The target was bacterial 50S ribosomal protein L7/L12: MGEKSTPATATEDKKFDVILDNYGSNKINVIKEIRSILGLGLKEAKSFVESTPKMIKSSISSIEAEEIKSKFNSLGAGVSIK

The starting antibody Fv, numbered sequentially along its heavy (HC) and light (LC) chains, was: VH: EVKLEESGGGLVQPGGSMKLSCVASGFNFNNGNMNWVRQSPEKGLEWVAEIMYTLFEPVTYYAESVKGRFTISSDKSKRSVYLQMNNLRAEDTGIYFCSLHYYNLLYWGQGTLVTVSS VL: QAVVTQESALTTSPGETVTLTCRSSTGAVNGDLSPNWVQEKPDHLFTGLIGGTSNRVPGVPARFSGSLIGDKAALTITGAQTDDEAIYFCALSSLEGFVFGGGTKLTVL

In silico complex, binder last:
Amino acid sequence: MGEKSTPATATEDKKFDVILDNYGSNKINVIKEIRSILGLGLKEAKSFVESTPKMIKSSISSIEAEEIKSKFNSLGAGVSIK
Amino acid sequence: EVKLEESGGGLVQPGGSMKLSCVASGFNFNNGNMNWVRQSPEKGLEWVAEIMYTLFEPVTYYAESVKGRFTISSDKSKRSVYLQMNNLRAEDTGIYFCSLHYYNLLYWGQGTLVTVSS
Amino acid sequence: QAVVTQESALTTSPGETVTLTCRSSTGAVNGDLSPNWVQEKPDHLFTGLIGGTSNRVPGVPARFSGSLIGDKAALTITGAQTDDEAIYFCALSSLEGFVFGGGTKLTVL
Repeated sequence: MGEKSTPATATEDKKFDVILDNYGSNKINVIKEIRSILGLGLKEAKSFVESTPKMIKSSISSIEAEEIKSKFNSLGAGVSIK
Repeated sequence: EVKLEESGGGLVQPGGSMKLSCVASGFNFNNGNMNWVRQSPEKGLEWVAEIMYTLFEPVTYYAESVKGRFTISSDKSKRSVYLQMNNLRAEDTGIYFCSLHYYNLLYWGQGTLVTVSS
Repeated sequence: QAVVTQESALTTSPGETVTLTCRSSTGAVNGDLSPNWVQEKPDHLFTGLIGGTSNRVPGVPARFSGSLIGDKAALTITGAQTDDEAIYFCALSSLEGFVFGGGTKLTVL
């Protein structure tokens, strides 16, 4: 019979998307972090940040998503995890 | 309850080297941007260097006046940030503060005096 | 290469409301620049007061408030006390850390 053995392994391959909702009150430090996490040049990172809301990462673990959210929140930015 | 304590200042001759330390507690070290800021009568408050924790490797930034001579570094396990100062000049004289930028707020240490004099 | 400009000195009296301002040479001070206010008392005792425009550092008395007024950041002390006599610095974010103003000496007579 088919092997439905996959189950539980629902270990949780849950995937999350992380969205920069706004850069808040410290746009410069948000640009710096975006440059680092996305490997962008300054111009591209500035454009990214000015185009919020915008997806930072997609299809990542809950732990990684929360780390990203925590870091951007510490810079004063708004972040959503979906 | 953020606490920042600098140490390592003193008298040094021009051309010499010195390493400052800052022990930091009371906050999530990964979410803080640590800075060195110095004060002198001639220039007032002057930002010197920043170590910014990212999700991968820390990123460092330097004031133009110290690039190539100063190195900021950290040791998370000791909750410490360092400033290695090489090729010191008279104009580097001042009180050096460890400063934390954390959730848009600035926290300050007590400062350590660096005197560069013949 | 921004220049941050503050009043060099202001005088007030106990109980009065006084407002200090902070201006950037590169344009309007707004949420992009993350204004911070810092108090210096003798001997070189620095205390953060306000960051992110209006957020108080924990433990800072409520008489200290931050705002934006036009193109400037503002620190308002409502009901000044003699213990508020100090030098107040404005710090603005930059791509390489912070740019500090020259400080405002506040005298409370």

All structures and binding effects here are model predictions, and experiments might show otherwise.

The first candidate combined LC D32->Y in CDR-L1 with LC G52->H in CDR-L2. The aspartate had lain against target Y23 and K27, with a backbone hydrogen bond to the latter, while the glycine grazed target S25. Predicted affinity decreased sharply. The complex could not be modelled reliably, so crowding by the two larger side chains was only a possible explanation.

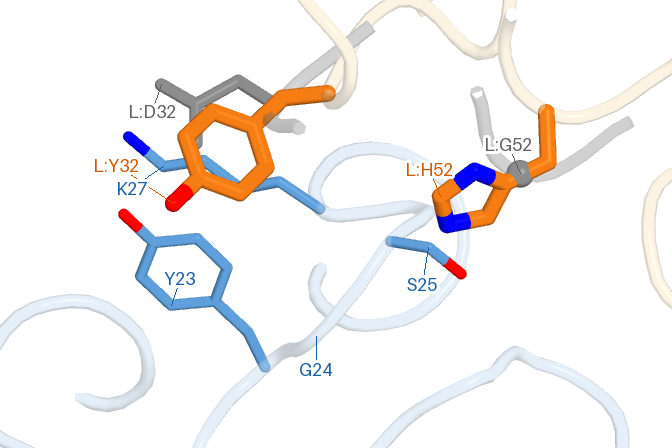
LC D32->Y and LC G52->H near target Y23, G24, S25 and K27, with old side chains gray, new ones orange and target residues blue. The close-ups each come from a single predicted structure, whose polar contacts are dashed; the description keeps to bonds found in a majority of the models.

Candidate 2 carried HC N31->L (CDR-H1), HC T54->S and HC F56->Y (CDR-H2), and HC H101->Q (CDR-H3). The original residues had, respectively, hydrogen-bonded to target S70 and S74, bonded to S36 beside E33, brushed I37, and bonded to N29. The modelled interaction got stronger, and all four mutations entered the baseline. The leucine rested against target S70, K71 and S74, the serine bonded to both E33 and S36, and the glutamine kept the N29 bond. The tyrosine reached target I37, K57 and E64, hydrogen-bonding to the last. Broader contact and added polar bonds probably helped, although no mutation could be credited alone.

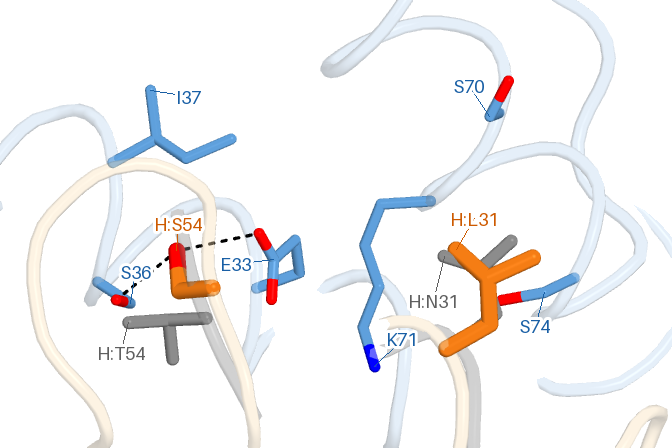
HC N31->L and HC T54->S with target E33, S36, I37, S70, K71 and S74.

Candidate 3 paired HC Y56->G with HC Y103->Q in CDR-H3. The first tyrosine had contacted target I37, K57 and E64, and the second N73 and S74. Predicted affinity was essentially unchanged, and the baseline stood. The glycine gave up the ring's contacts, while the glutamine retained a backbone-to-backbone bond with target S74. New contacts from HC L55 to target I37 and HC Y102 to target S74 may have compensated.

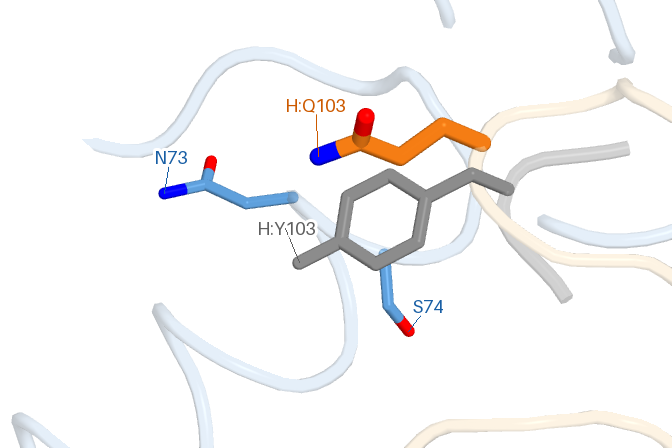
HC Y103->Q beside target N73 and S74.

In candidate 4, LC L33->N (CDR-L1) replaced a leucine at the edge of target I28, and LC L95->G (CDR-L3) replaced one nestled against target I28 and L42. The pair was expected to hurt and was dropped. The asparagine made no lasting contact, the glycine only skimmed target I28, and LC D32 lost its backbone bond to target K27. Uncovering the hydrophobic patch was a likely cost.

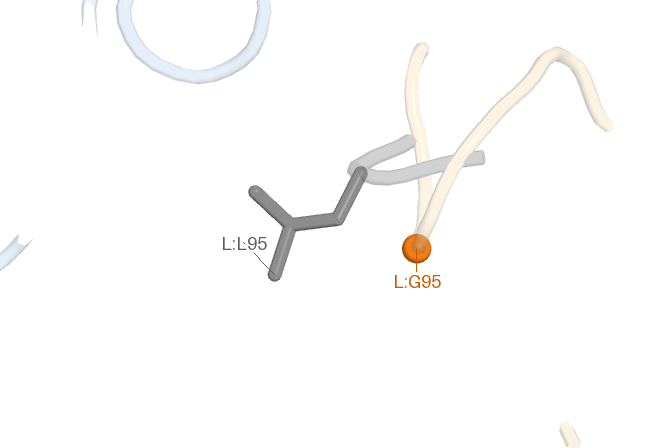
LC L95->G, with the old binder laid onto the new pose and no target residue close enough to draw.

Candidate 5 introduced HC L55->V in CDR-H2, where leucine had met target E67 and I68, and LC L95->Y at the contact with target I28 and L42. It was superior by the score and became the baseline. The valine added target I37 and K71 to its contacts and made a backbone hydrogen bond to E33, while the tyrosine extended to I31. The shorter side chain may have seated its loop more closely, and the ring may have covered more nonpolar surface.

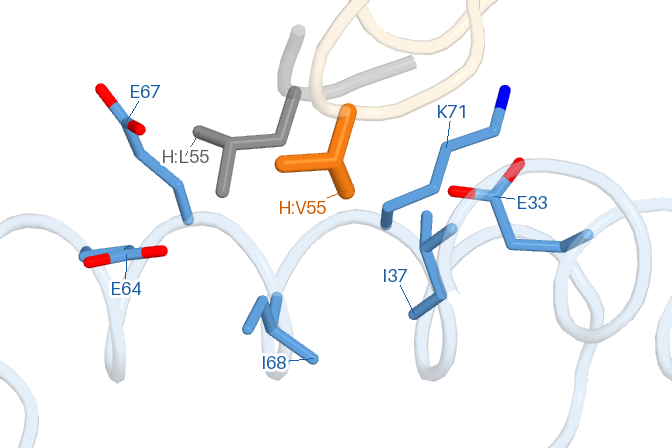
HC L55->V among target E33, I37, E64, E67, I68 and K71.

Candidate 6 combined HC E50->H in CDR-H2 with the reversion LC Y95->L. The glutamate had formed a salt bridge with target K32, and the tyrosine had covered target I28, I31 and L42. This candidate was expected to be a weaker binder and was not kept. The histidine made only marginal contact with target K32, and the leucine touched L42 and bonded to K32 through the backbone. Losing the negative charge opposite the lysine was a plausible cause, alongside reduced hydrophobic contact.

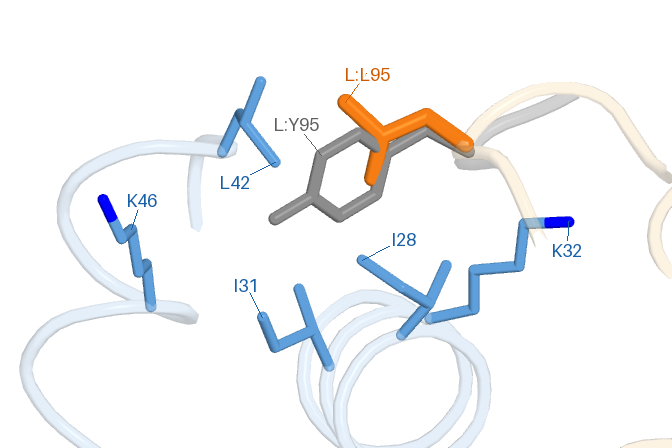
LC Y95->L with target I28, I31, K32, L42 and K46.

Candidate 7 contained HC E50->A, HC Y56->V, LC G52->R and LC Y95->F. The old residues had supplied, in order, the salt bridge to target K32, the contacts with I37, K57 and E64, a glancing contact with S25, and cover for I28, I31 and L42. The modelled interaction got much weaker, so the baseline remained. The alanine lost touch with the target, and the valine kept only I37. The arginine bonded to target S25, and the phenylalanine met I28, K32 and L42. The missing salt bridge was again a suspect, although three other LC contacts also disappeared.

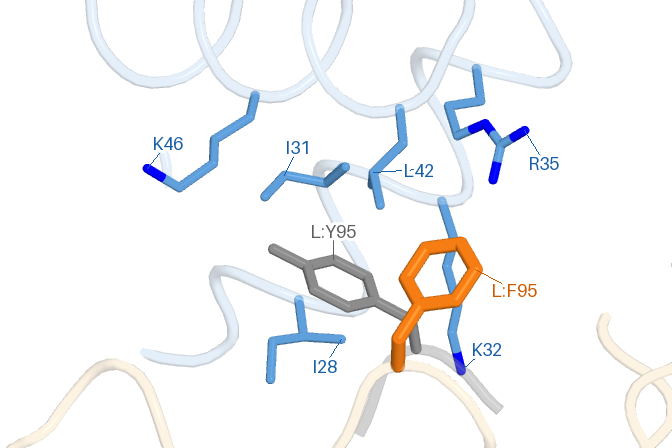
LC Y95->F with target I28, I31, K32, R35, L42 and K46.

In candidate 8, HC Y53->H (CDR-H2) altered a residue whose backbone bonded to target K71, and LC S94->T (CDR-L3) altered one lying loosely by target I28 and K32. Predicted affinity increased, and both mutations were carried forward. Their own contacts stayed the same and did not explain the gain. Elsewhere, HC L31 gained a backbone bond to target K71 and HC N104 settled against target N26, while two other hydrogen bonds were lost, suggesting a subtle repositioning.

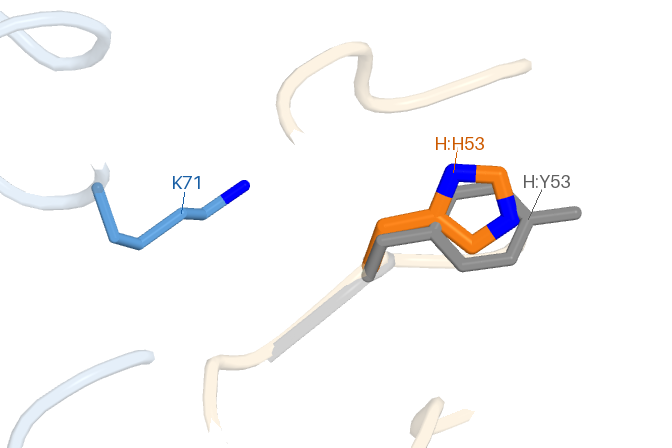
HC Y53->H next to target K71.

Candidate 9 paired HC N33->F (CDR-H1) with LC S34->T (CDR-L1). The asparagine had hydrogen-bonded to target K71, and the serine had rested on target N26. It was inferior by the score and was set aside. The threonine kept its contact, but the phenylalanine traded the hydrogen bond for contact with target N29 and L75. HC Y103 lost its backbone bond to target S74 and LC D32 lost a salt bridge to target K27, so the ring may have displaced the surrounding loops.

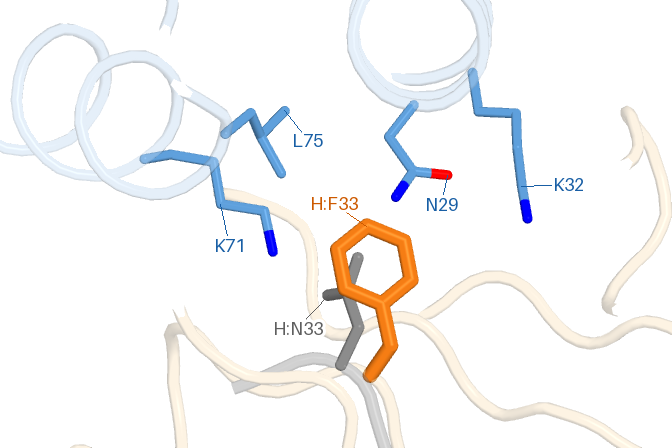
HC N33->F with target N29, K32, K71 and L75.

Candidate 10 carried HC L31->G, HC N33->Y, LC D32->S and LC G97->P (CDR-L3). The leucine had contacted target S70, K71 and S74, the asparagine had bonded to K71, the aspartate had paired with K27, and the glycine had grazed K32. Predicted affinity decreased greatly, and none was retained. The new glycine kept only a backbone bond to target S74, the serine lacked the salt bridge, and the proline stayed peripheral. The tyrosine bonded to target N29 and E33, but HC S54 and HC V55 lost their own E33 bonds. These combined losses probably outweighed the new contacts.

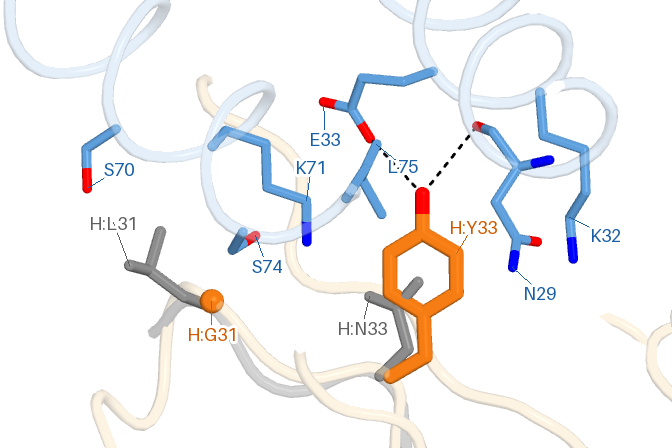
HC N33->Y and HC L31->G with target N29, K32, E33, S70, K71, S74 and L75.

Candidate 11 made two reversions, LC T94->S on the fringe of target I28 and K32, and LC Y95->L over target I28, I31 and L42. The modelled interaction was about as strong as before, leaving the baseline in place. The serine remained marginal, and the leucine still covered target I28 and L42. This tolerance of leucine suggested that HC E50->H had been the costlier mutation in candidate 6.

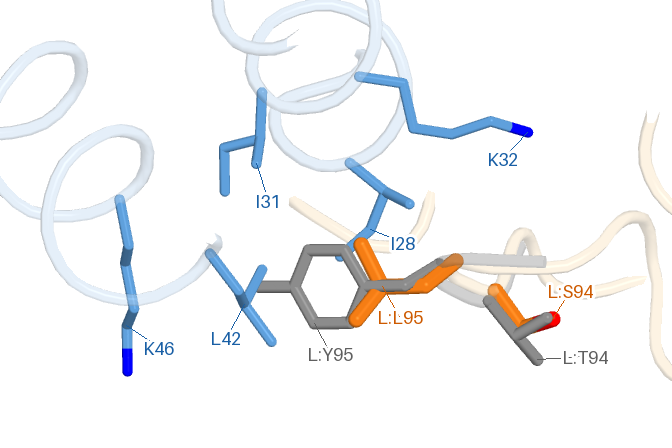
LC Y95->L and LC T94->S with target I28, I31, K32, L42 and K46.

In candidate 12, HC Y56->V and LC Y95->Q replaced the rings contacting target I37, K57 and E64, and target I28, I31 and L42, respectively. It was comparable by the score and was not adopted. The valine retained only target I37 and the glutamine only L42, while LC S34 gained a bond to target N26. Neither ring appeared essential, though the contacts did not explain why so much could be lost.

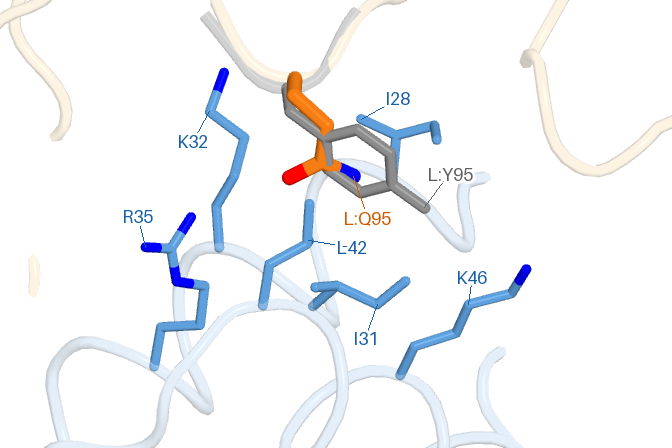
LC Y95->Q with target I28, I31, K32, R35, L42 and K46.

Candidate 13 combined HC E50->D, at the salt bridge to target K32, with HC Y103->Q, at the contact with target N73 and S74. The pair was expected to hurt, and the baseline was kept. The aspartate preserved the bridge, and the glutamine held target S74 but not N73. Since the same glutamine had been tolerated in candidate 3, the shorter acid may have reached the lysine with poorer geometry.

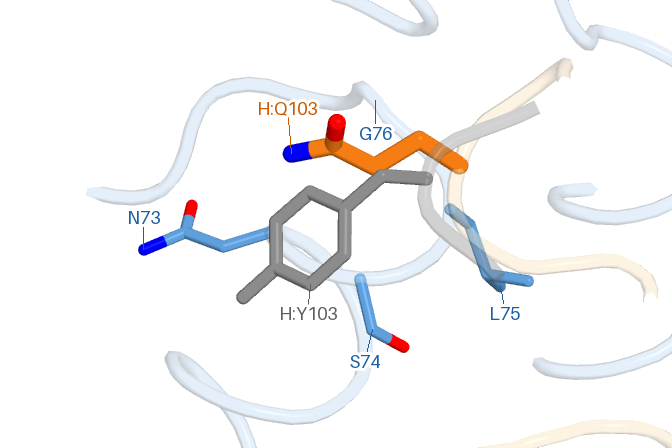
HC Y103->Q with target N73, S74, L75 and G76.

Candidate 14 comprised HC Y56->W, LC G31->Y (CDR-L1), LC D32->E and LC Y95->V. The two tyrosines had held their patches around target I37 and I28, the glycine had brushed target S25, and the aspartate had paired with target K27. It was expected to be a far weaker binder and was discarded. The tryptophan contacted only target I37, and the valine I28 and L42. The new tyrosine met target G24, while the glutamate kept the salt bridge and bonded to Y23. These contacts did not account for so large a drop, although two adjacent enlargements may have strained CDR-L1.

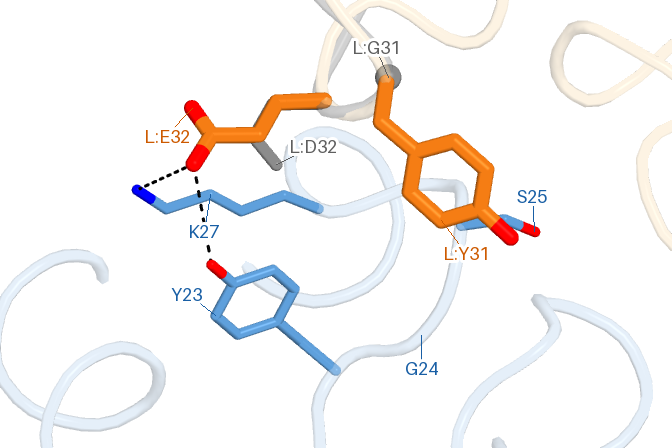
LC D32->E and LC G31->Y with target Y23, G24, S25 and K27.

Candidate 15 joined HC Y103->Q, again at target N73 and S74, with HC L105->A, a CDR-H3 position without steady target contact. Predicted affinity held level, and the baseline stayed. The glutamine made backbone bonds to target S74 and N26, and the alanine remained uninvolved. HC N104 lost its bond to target S25, but new bonds from LC N55 to target S25 and LC S34 to target N26 may have offset this.

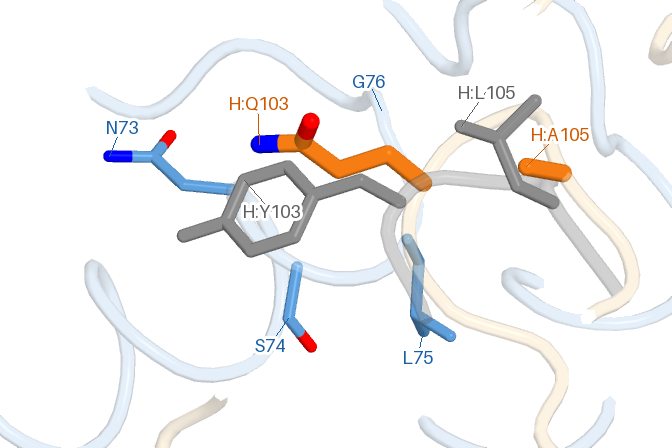
HC Y103->Q and HC L105->A with target N73, S74, L75 and G76.

In candidate 16, HC L31->F replaced the leucine on target S70, K71 and S74, and LC S93->G (CDR-L3) removed a side chain touching target I28. The modelled interaction got weaker, so neither was kept. The phenylalanine contacted target E67 in place of S74, the glycine scarcely reached I28, and HC N104 lost its bond to target N26. Either the shifted ring or the thinner cover on target I28 could have been responsible.

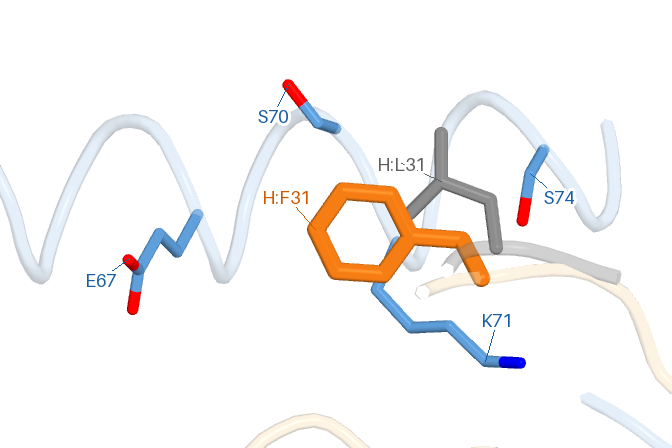
HC L31->F with target E67, S70, K71 and S74.

Candidate 17 introduced LC G31->Q, where glycine had skimmed target S25, and LC S34->M, where serine had contacted target N26. The pair was expected neither to help nor to hurt, and the baseline was unchanged. The new side chains lay against those same residues, and HC Q101 gained a bond to target N26. This polar loop seemed to accommodate flexible side chains without rewarding them.

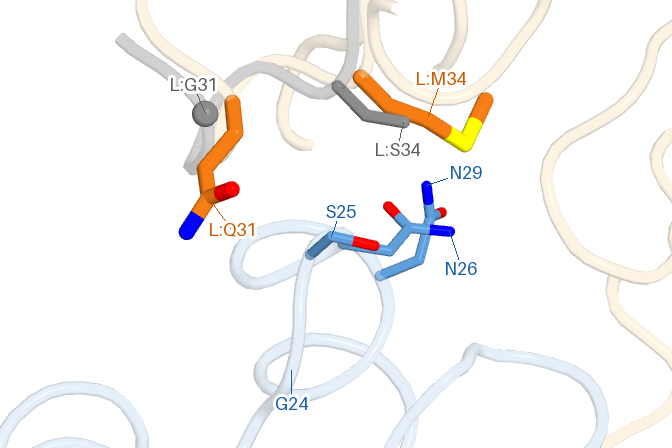
LC S34->M and LC G31->Q with target G24, S25, N26 and N29.

Candidate 18 paired HC Q101->H, at the hydrogen bond to target N29, with LC Y95->H, over target I28, I31 and L42. Predicted affinity was similar, and the baseline was retained. LC H95 preserved all three contacts. HC H101 lost the hydrogen bond, but LC S93 formed one to target N29, possibly substituting for it.

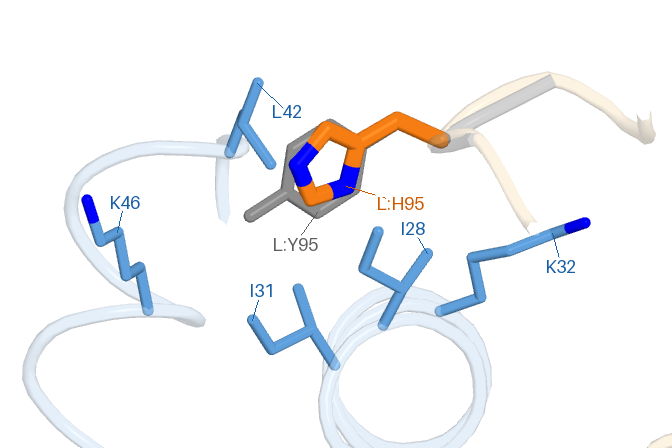
LC Y95->H with target I28, I31, K32, L42 and K46.

The best design overall was candidate 8, which had a confidently modelled interface and was expected to be a much stronger binder than the starting antibody. It carried HC N31->L, HC Y53->H, HC T54->S, HC L55->V, HC F56->Y, HC H101->Q, LC S94->T and LC L95->Y.

Its sequence was: VH: EVKLEESGGGLVQPGGSMKLSCVASGFNFNLGNMNWVRQSPEKGLEWVAEIMHSVYEPVTYYAESVKGRFTISSDKSKRSVYLQMNNLRAEDTGIYFCSLQYYNLLYWGQGTLVTVSS VL: QAVVTQESALTTSPGETVTLTCRSSTGAVNGDLSPNWVQEKPDHLFTGLIGGTSNRVPGVPARFSGSLIGDKAALTITGAQTDDEAIYFCALSTYEGFVFGGGTKLTVL

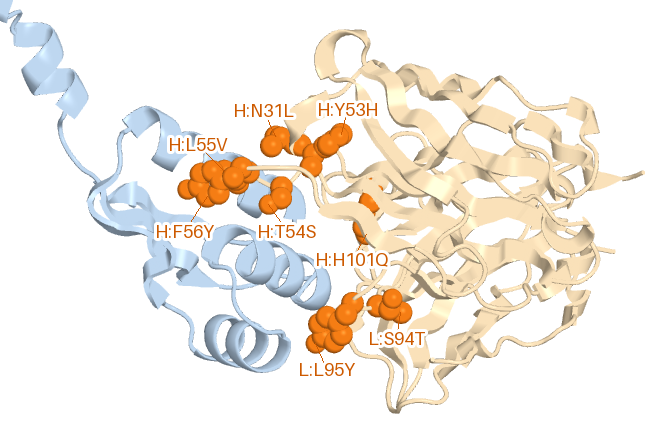
The final complex, with the target pale blue, the binder pale orange and side chains that differ from the start as orange spheres.

Although no mutation was tested alone, the predictions favored two acidic anchors, HC E50 opposite target K32 and LC D32 opposite target K27. Every candidate that altered either was inferior by the score, even when the charge was conserved. Along the target helix bearing K71, they favored a medium-sized aliphatic residue at HC 31, a small hydrogen-bonding asparagine at HC 33 and a compact valine at HC 55, with HC H53 bonding through its backbone and HC S54 bonding to target E33 and S36.

The predictions also favored covering target I28, I31 and L42 from LC 95, where tyrosine was retained but histidine, leucine and glutamine were tolerated. HC 56 and HC 101 were permissive, and HC 103 accepted glutamine with its backbone bond to target S74 intact. The changes to avoid, because they appeared only in candidates with lower predicted affinity, were aromatic rings at HC 31 or HC 33, bulky residues at LC 52, and glycine at HC 31, LC 93 or LC 95.